Designing an antibody against a Eubacteriales carrier domain

The target is a small, largely helical sequence from a carrier domain-containing protein of Eubacteriales. Its site spans helical surface and an adjoining loop, and mixes nonpolar side chains with charges of both signs. The binder is an antibody Fv, made of heavy and light variable domains. Residues are numbered sequentially along each chain, rather than by an antibody numbering scheme. All structures and binding effects described here are computed, and none is measured.

Target sequence: MELKDLIKVIERFIPDYRNSVTDETLLTDLGLSSLDMMILICEIEKIYKIDIDLTMLKNIKTVKDFYAAVIQ

Starting antibody: VH: QVQLQQPGAELVKPGASVKLSCKASGYTFTDYEVNWVKQRPGQGLEWIGNVYPAYNEINYNEKFKNKATLTVDTSSSTAYMQLSSLTSDDSAFYYCVREKTLRFDYWGQGTLVTVSA VL: EIVMTQAAPSVPVTPGESVSISCRSSKSLLYRKVIILLNWFLQRPGQSPQLLIYRASDRYSGVPDRFSGSGSETAFTLRTSRVEAEDVGVYYCMQGTLPDDTFGSGTKLELK

Folding the sequences together gives this model.
Amino acid sequence: MELKDLIKVIERFIPDYRNSVTDETLLTDLGLSSLDMMILICEIEKIYKIDIDLTMLKNIKTVKDFYAAVIQ
Amino acid sequence: QVQLQQPGAELVKPGASVKLSCKASGYTFTDYEVNWVKQRPGQGLEWIGNVYPAYNEINYNEKFKNKATLTVDTSSSTAYMQLSSLTSDDSAFYYCVREKTLRFDYWGQGTLVTVSA
Amino acid sequence: EIVMTQAAPSVPVTPGESVSISCRSSKSLLYRKVIILLNWFLQRPGQSPQLLIYRASDRYSGVPDRFSGSGSETAFTLRTSRVEAEDVGVYYCMQGTLPDDTFGSGTKLELK
């Protein structure tokens, strides 16, 4: 899974987001509830057949940080 | 309006193959997964597999791994399932179903495949 | 593989009656302590299935509020109050965990 693939999943998950999602986009700007984040994580795991370590998601701020945590 | 258009019926001979189509309209095809589900007449539902059109990622139920082949053509917003080496056990309705956010929210009308000598 | 069990193959009902349909899973459907990955479908005679309930308790758009879902990690209930003739059909539960989706065997709701 590449960063561009993660960005595609995020963009489809939030179709009403008015800006392009980039690696520098703040996760807080996406407007996701805690439940929405868990649904997004579940979708990523099912699509790419991976197991995301949620402890790596602590203190992340950007999409780039999220990607780095996902690929661990 | 959302539509998943499937042919109503296919009559095929044992040992042959058939390719079932599922043409999507009324939504962005690459935003949704496509699932395929088998139902023998008067019987329950079996999940066959899915495809993620945006990623061309495909998953199969192990039971169907040597029976079904899933493909998509994003230019025509169409999903396909090919069933090979047909036997009478393959006679069933086959549904395509779209999925997003873990919900099977729209089902096609199904194609009745009849395998007859 | 997760086995989904619907112990009752049919449930006879009188119109206006409240009914519950049960579903059990062989493993927990609780994803990461947050999301229950269980869906309910109704297949009316001669029709394809339609989604009623997702995530164990969330009603799909357009589904009447007399339908409700509840459950925990392995035991789930679909309830419908004041059954109407249009509620007749086969109810299926489905789990959506990895690696495969699986359906219960179905419970037929039929008029007495």

In the starting model, heavy CDR-H2 lies against target Lys8, Val9, Arg12 and Ile47, while CDR-H3 reaches target Phe13, Cys42 and Glu43. Light CDR-L1 covers the target helix from Leu35 to Glu45, and CDR-L3 meets target Lys46. Each mutant is compared with the parent sequence, meaning the best design up to that point.

1. Changing heavy Ala54 to Lys, in CDR-H2, is predicted to be very harmful. The alanine only grazes target Lys8 and Arg12, and with lysine the model cannot place the antibody with confidence. No new contacts can therefore be trusted. One possible reading is that this spot accommodates a charged group poorly, here one of the same sign as its neighbours. Alanine stays.

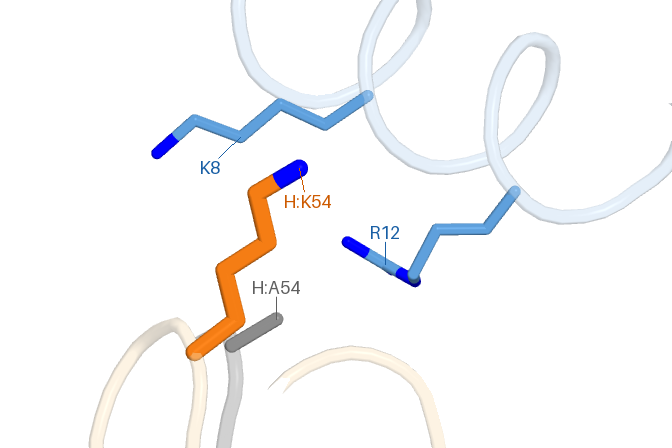
Heavy Ala54 to Lys, laid onto the parent's pose beside target Lys8 and Arg12, with the old side chain in gray, the new one in orange and target residues in blue. Throughout, dashed lines are the polar contacts of just the one model drawn; the description keeps to bonds found in a majority of the models.

2. The mutant with light Tyr31 changed to His, in CDR-L1, scores far below the parent sequence. Tyrosine rests against target Cys42 and Glu45, and hydrogen-bonds to Glu45 and the backbone of Cys42. Histidine is also aromatic and polar, but it is shorter and may not reach the same partners. This remains a conjecture, because the mutant's binding geometry is uncertain. The change is dropped.

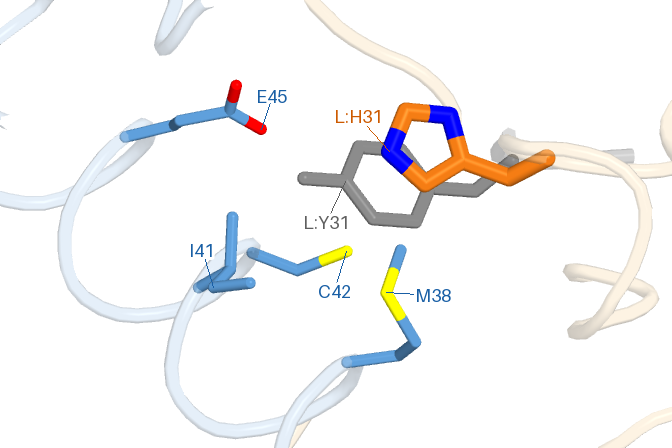
Light Tyr31 to His, shown with target Met38, Ile41, Cys42 and Glu45.

3. Light Asp58 to Asn, in CDR-L2, is predicted to be helpful. The change removes a negative charge with little alteration in shape, but neither residue makes a lasting contact with the target. Elsewhere, heavy Leu102 gains packing against target Ile39, and heavy Tyr55 loses its packing against target Arg12. These indirect shifts do not clearly explain the gain. The mutant becomes the parent sequence.

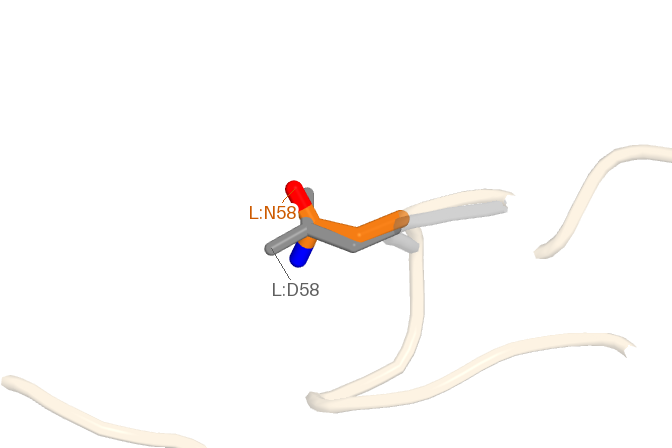
Light Asp58 to Asn, with no target residue near enough to be drawn.

4. With heavy Tyr55 changed to Val, in CDR-H2, the mutant outperforms its parent in silico. The tyrosine lies against target Lys8 and Val9, whereas the valine meets Asp5 and Lys8. Heavy Thr101 also gains contact with target Ile39, and light Tyr31 with target Met38. The smaller side chain may let the neighbouring loops settle more comfortably. Valine is carried forward.

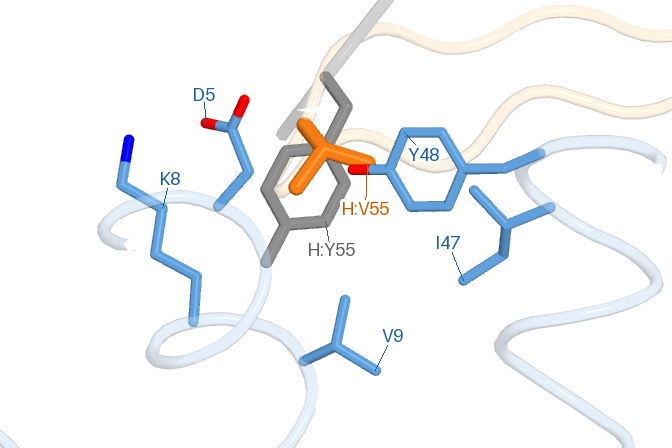
Heavy Tyr55 to Val, shown with target Asp5, Lys8, Val9, Ile47 and Tyr48.

5. Heavy Thr30 to Trp, in CDR-H1, together with light Tyr31 to Leu, gives a mutant that is inferior by the score. The threonine only brushes target Arg12, and the tryptophan only brushes Arg18, so its large ring adds little. Leucine keeps contact with target Cys42 but gives up the tyrosine's hydrogen bonds and its packing on Met38 and Glu45. Heavy Thr101 and Leu102 also lose contact with target Ile39 and Cys42, respectively. The lost hydrogen bonds are a plausible cause, although this mutant cannot separate the two changes. Neither is kept.

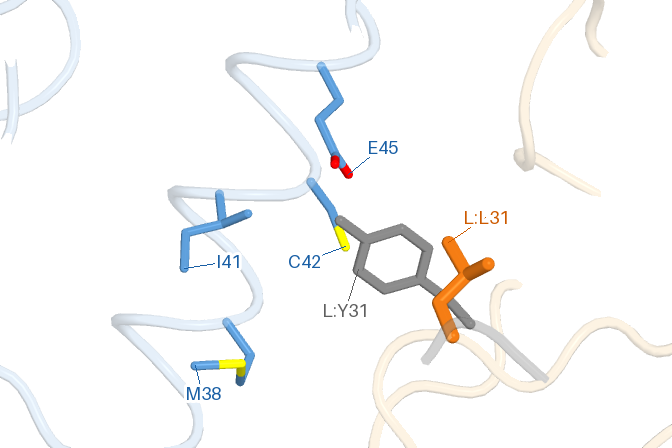
Light Tyr31 to Leu, shown with target Met38, Ile41, Cys42 and Glu45.

6. Changing light Arg32 to Trp, in CDR-L1, makes the mutant underperform by a wide margin in silico. Arginine lies along target Met38 and Leu54, forms salt bridges with Glu45 and Asp51, and hydrogen-bonds to the backbone of Ile52. Tryptophan preserves only the nonpolar contacts, and neighbouring light Tyr31 loses its hydrogen bond to the target Cys42 backbone. New contacts from heavy Tyr52 and Asn59 do not make up the difference. The acidic patch appears to need a positive partner, and arginine is retained.

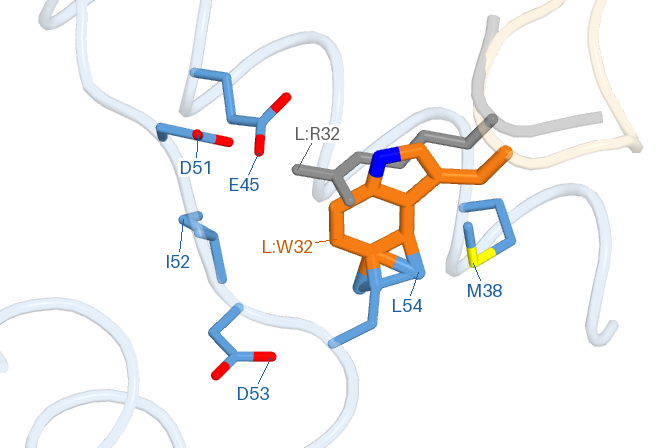
Light Arg32 to Trp, shown with target Met38, Glu45, Asp51, Ile52, Asp53 and Leu54.

7. Light Arg32 to Lys is predicted to be harmless, with no clear gain. Lysine reproduces the packing on target Met38 and Leu54, the salt bridges to Glu45 and Asp51, and the hydrogen bond to the Ile52 backbone. Set beside the tryptophan result, this suggests that the position needs a positive charge on a long, flexible stem, which either basic residue supplies. The parent sequence keeps its arginine.

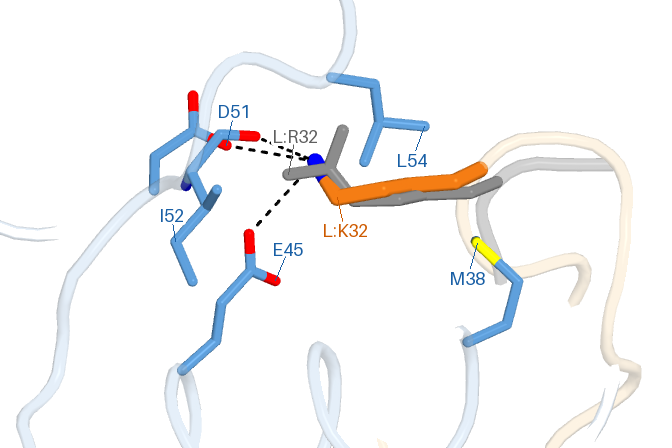
Light Arg32 to Lys, shown with target Met38, Glu45, Asp51, Ile52 and Leu54.

8. A mutant combining heavy Tyr52 to Asp and heavy Ala54 to Leu, both in CDR-H2, scores above the parent sequence. Position 52 trades packing on target Ile47 for a salt bridge with Arg12. At position 54, the alanine's glancing contact with target Lys8 becomes leucine packing against both Lys8 and Arg12. The surroundings also rearrange: heavy Asp31 and Glu33 release target Arg12, while the backbone of heavy Thr30 takes up a hydrogen bond to it. Heavy Asn59 switches its hydrogen bond from target Lys49 to the Ile47 backbone. Arginine has a charged tip and a hydrocarbon stem, and the new pair plausibly suits both parts. The credit cannot be divided between the changes, and both are carried forward.

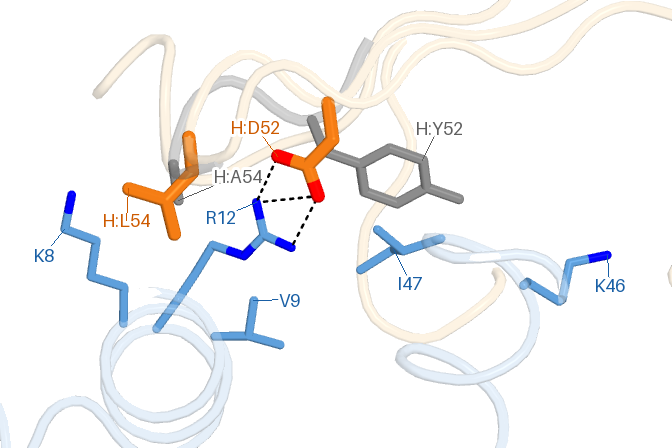
Heavy Tyr52 to Asp and Ala54 to Leu, shown with target Lys8, Val9, Arg12, Lys46 and Ile47.

9. The mutant with light Leu37 changed to Ile, in CDR-L1, scores about level with its parent. Leucine sits against target Cys42, which the differently branched isoleucine only skims. The salt bridge between heavy Asp31 and target Arg18 is also lost. The similar outcome suggests that these contacts tolerate some loosening. Leucine remains.

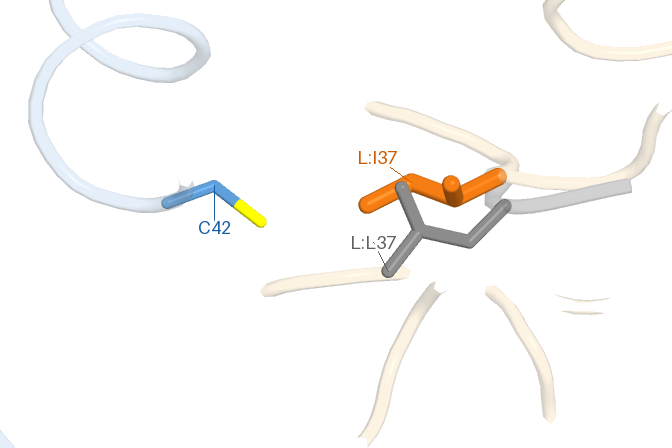
Light Leu37 to Ile, shown with target Cys42.

10. Heavy Leu54 to Asp is predicted to be strongly harmful. Aspartate still touches target Lys8, and it replaces the leucine's packing on Arg12 with a salt bridge. However, heavy Thr30 loses its backbone hydrogen bond to target Arg12, heavy Asp31 its salt bridge to Arg18, and heavy Leu102 its contact with Ile39. With heavy Asp52 already paired to target Arg12, another carboxylate may crowd like charges together. Since lysine also fares badly here, the position seems to prefer a nonpolar side chain to a charge of either sign. Leucine is retained.

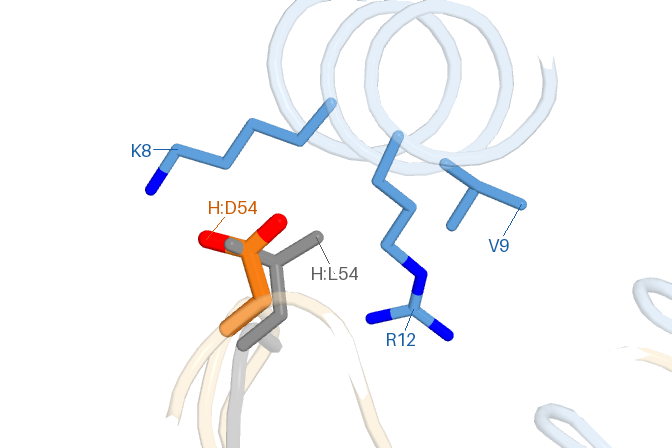
Heavy Leu54 to Asp, shown with target Lys8, Val9 and Arg12.

11. Changing heavy Asp52 to Arg gives a mutant that is far inferior by the score. The salt bridge to target Arg12 disappears, and the new arginine instead lies on Ile47 and hydrogen-bonds to the Lys46 backbone. Heavy Asp31 and Glu33 resume their contacts with target Arg12, while heavy Thr30 loses its hydrogen bond to it and heavy Leu54 its packing. Reversing the charge appears to undo the arrangement around that target arginine. The change is dropped.

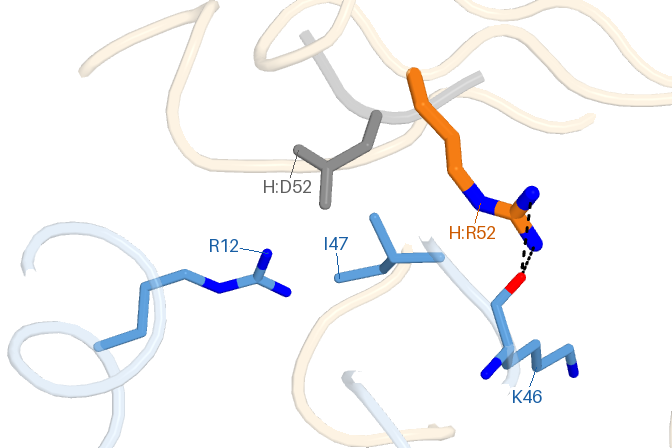
Heavy Asp52 to Arg, shown with target Arg12, Lys46 and Ile47.

12. Light Thr97 to Val, in CDR-L3, is predicted to be harmless, leaving the design about where it was. Threonine has only a marginal contact with target Lys46, and the similarly shaped valine has no persistent contact. The hydroxyl therefore seems to contribute little. The parent sequence is unchanged.

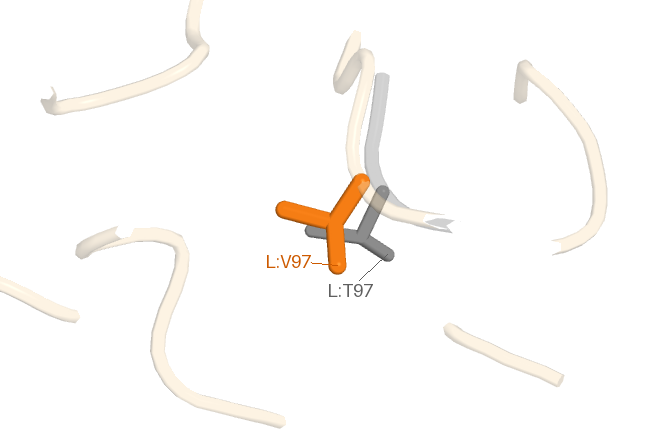
Light Thr97 to Val, with no target residue within drawing range.

13. Heavy Lys100 to Ser, in CDR-H3, combined with light Tyr31 to Phe, underperforms the parent sequence in silico. The lysine lightly touches target Arg12 and Glu43, and serine makes no stable contact. Phenylalanine lies against target Cys42 and Glu45, but lacks the hydroxyl that hydrogen-bonds to Glu45. Elsewhere, heavy Asp31 gains packing on target Arg12, and heavy Leu102 loses it on Ile39. The missing hydroxyl may explain the decline, but the loss of the lysine could also contribute. Neither change is kept.

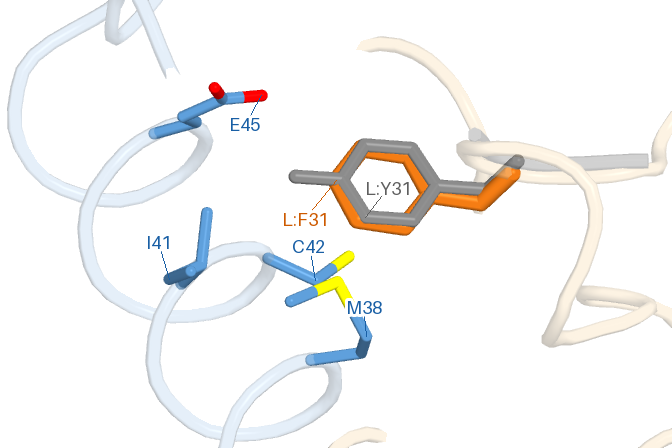
Light Tyr31 to Phe, shown with target Met38, Ile41, Cys42 and Glu45.

14. With heavy Asp52 changed to Ile, the mutant scores far below its parent. Isoleucine rests on target Ile47, as the original tyrosine does, and cannot form a salt bridge with Arg12. Heavy Glu33 pairs with target Arg12 instead, but heavy Thr30, Asp31 and Asn59 lose polar contacts with target Arg12, Arg18 and Lys46, respectively. Both a basic and a nonpolar replacement are thus disfavored, which points to the value of the negative charge. Aspartate stays.

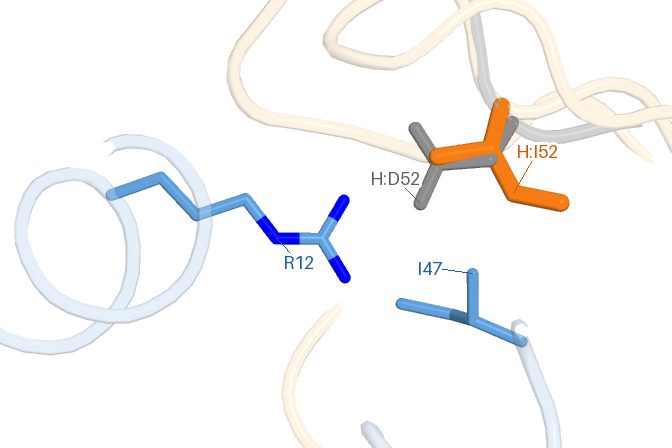
Heavy Asp52 to Ile, shown with target Arg12 and Ile47.

15. Light Tyr31 to Leu, this time alone, is predicted to be very harmful. Leucine still touches target Cys42 but cannot hydrogen-bond to Glu45, and heavy Leu102 loses its packing on target Ile39 and Cys42. The leucine change is therefore damaging by itself, at least in this parent sequence. Together with the histidine and phenylalanine mutants, this suggests that the site favors tyrosine's combination of a ring and a far-reaching hydroxyl. Tyrosine is retained.

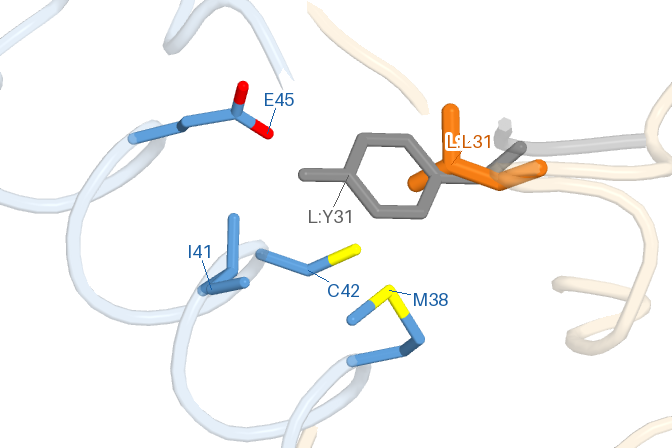
Light Tyr31 to Leu, drawn with target Met38, Ile41, Cys42 and Glu45.

The best design overall is mutant 8, which carries light Asp58 to Asn, heavy Tyr55 to Val, heavy Tyr52 to Asp and heavy Ala54 to Leu. It scores far above the starting antibody, and its interface is modelled with confidence.

Final antibody: VH: QVQLQQPGAELVKPGASVKLSCKASGYTFTDYEVNWVKQRPGQGLEWIGNVDPLVNEINYNEKFKNKATLTVDTSSSTAYMQLSSLTSDDSAFYYCVREKTLRFDYWGQGTLVTVSA VL: EIVMTQAAPSVPVTPGESVSISCRSSKSLLYRKVIILLNWFLQRPGQSPQLLIYRASNRYSGVPDRFSGSGSETAFTLRTSRVEAEDVGVYYCMQGTLPDDTFGSGTKLELK

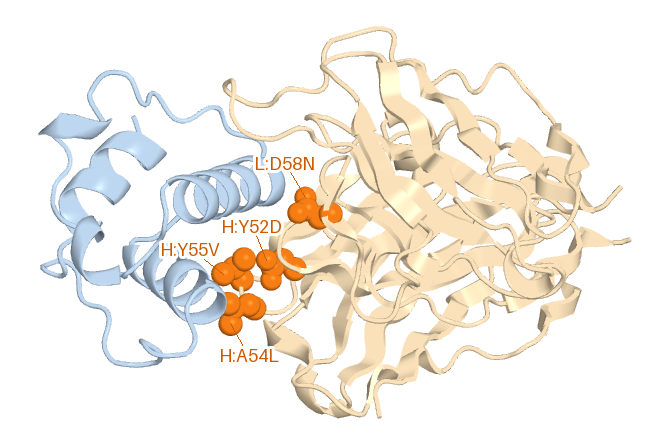
The whole final complex, with the target in pale blue, the antibody in pale orange and the side chains that differ from the start as orange spheres.

The predictions favor a binder that answers two oppositely charged patches on this target. At target Lys8 and Arg12, they favor an acidic residue at heavy 52, a nonpolar leucine at heavy 54, and valine over tyrosine at heavy 55. At target Glu45 and Asp51, they favor arginine or lysine at light 32, with tyrosine beside it at light 31. They also prefer asparagine to aspartate at light 58, for reasons the contacts leave open.

Between the patches, light Val34, Ile35 and Leu37 and heavy Leu102 cover the nonpolar surface of target Leu35, Met38, Ile39 and Cys42, while light Asp101 pairs with target Lys46. Of these antibody positions only light 37 is varied, and it accepts isoleucine. The predictions weigh against a charge at heavy 54, the loss of the acid at heavy 52 or the base at light 32, and any of the tested replacements for light Tyr31.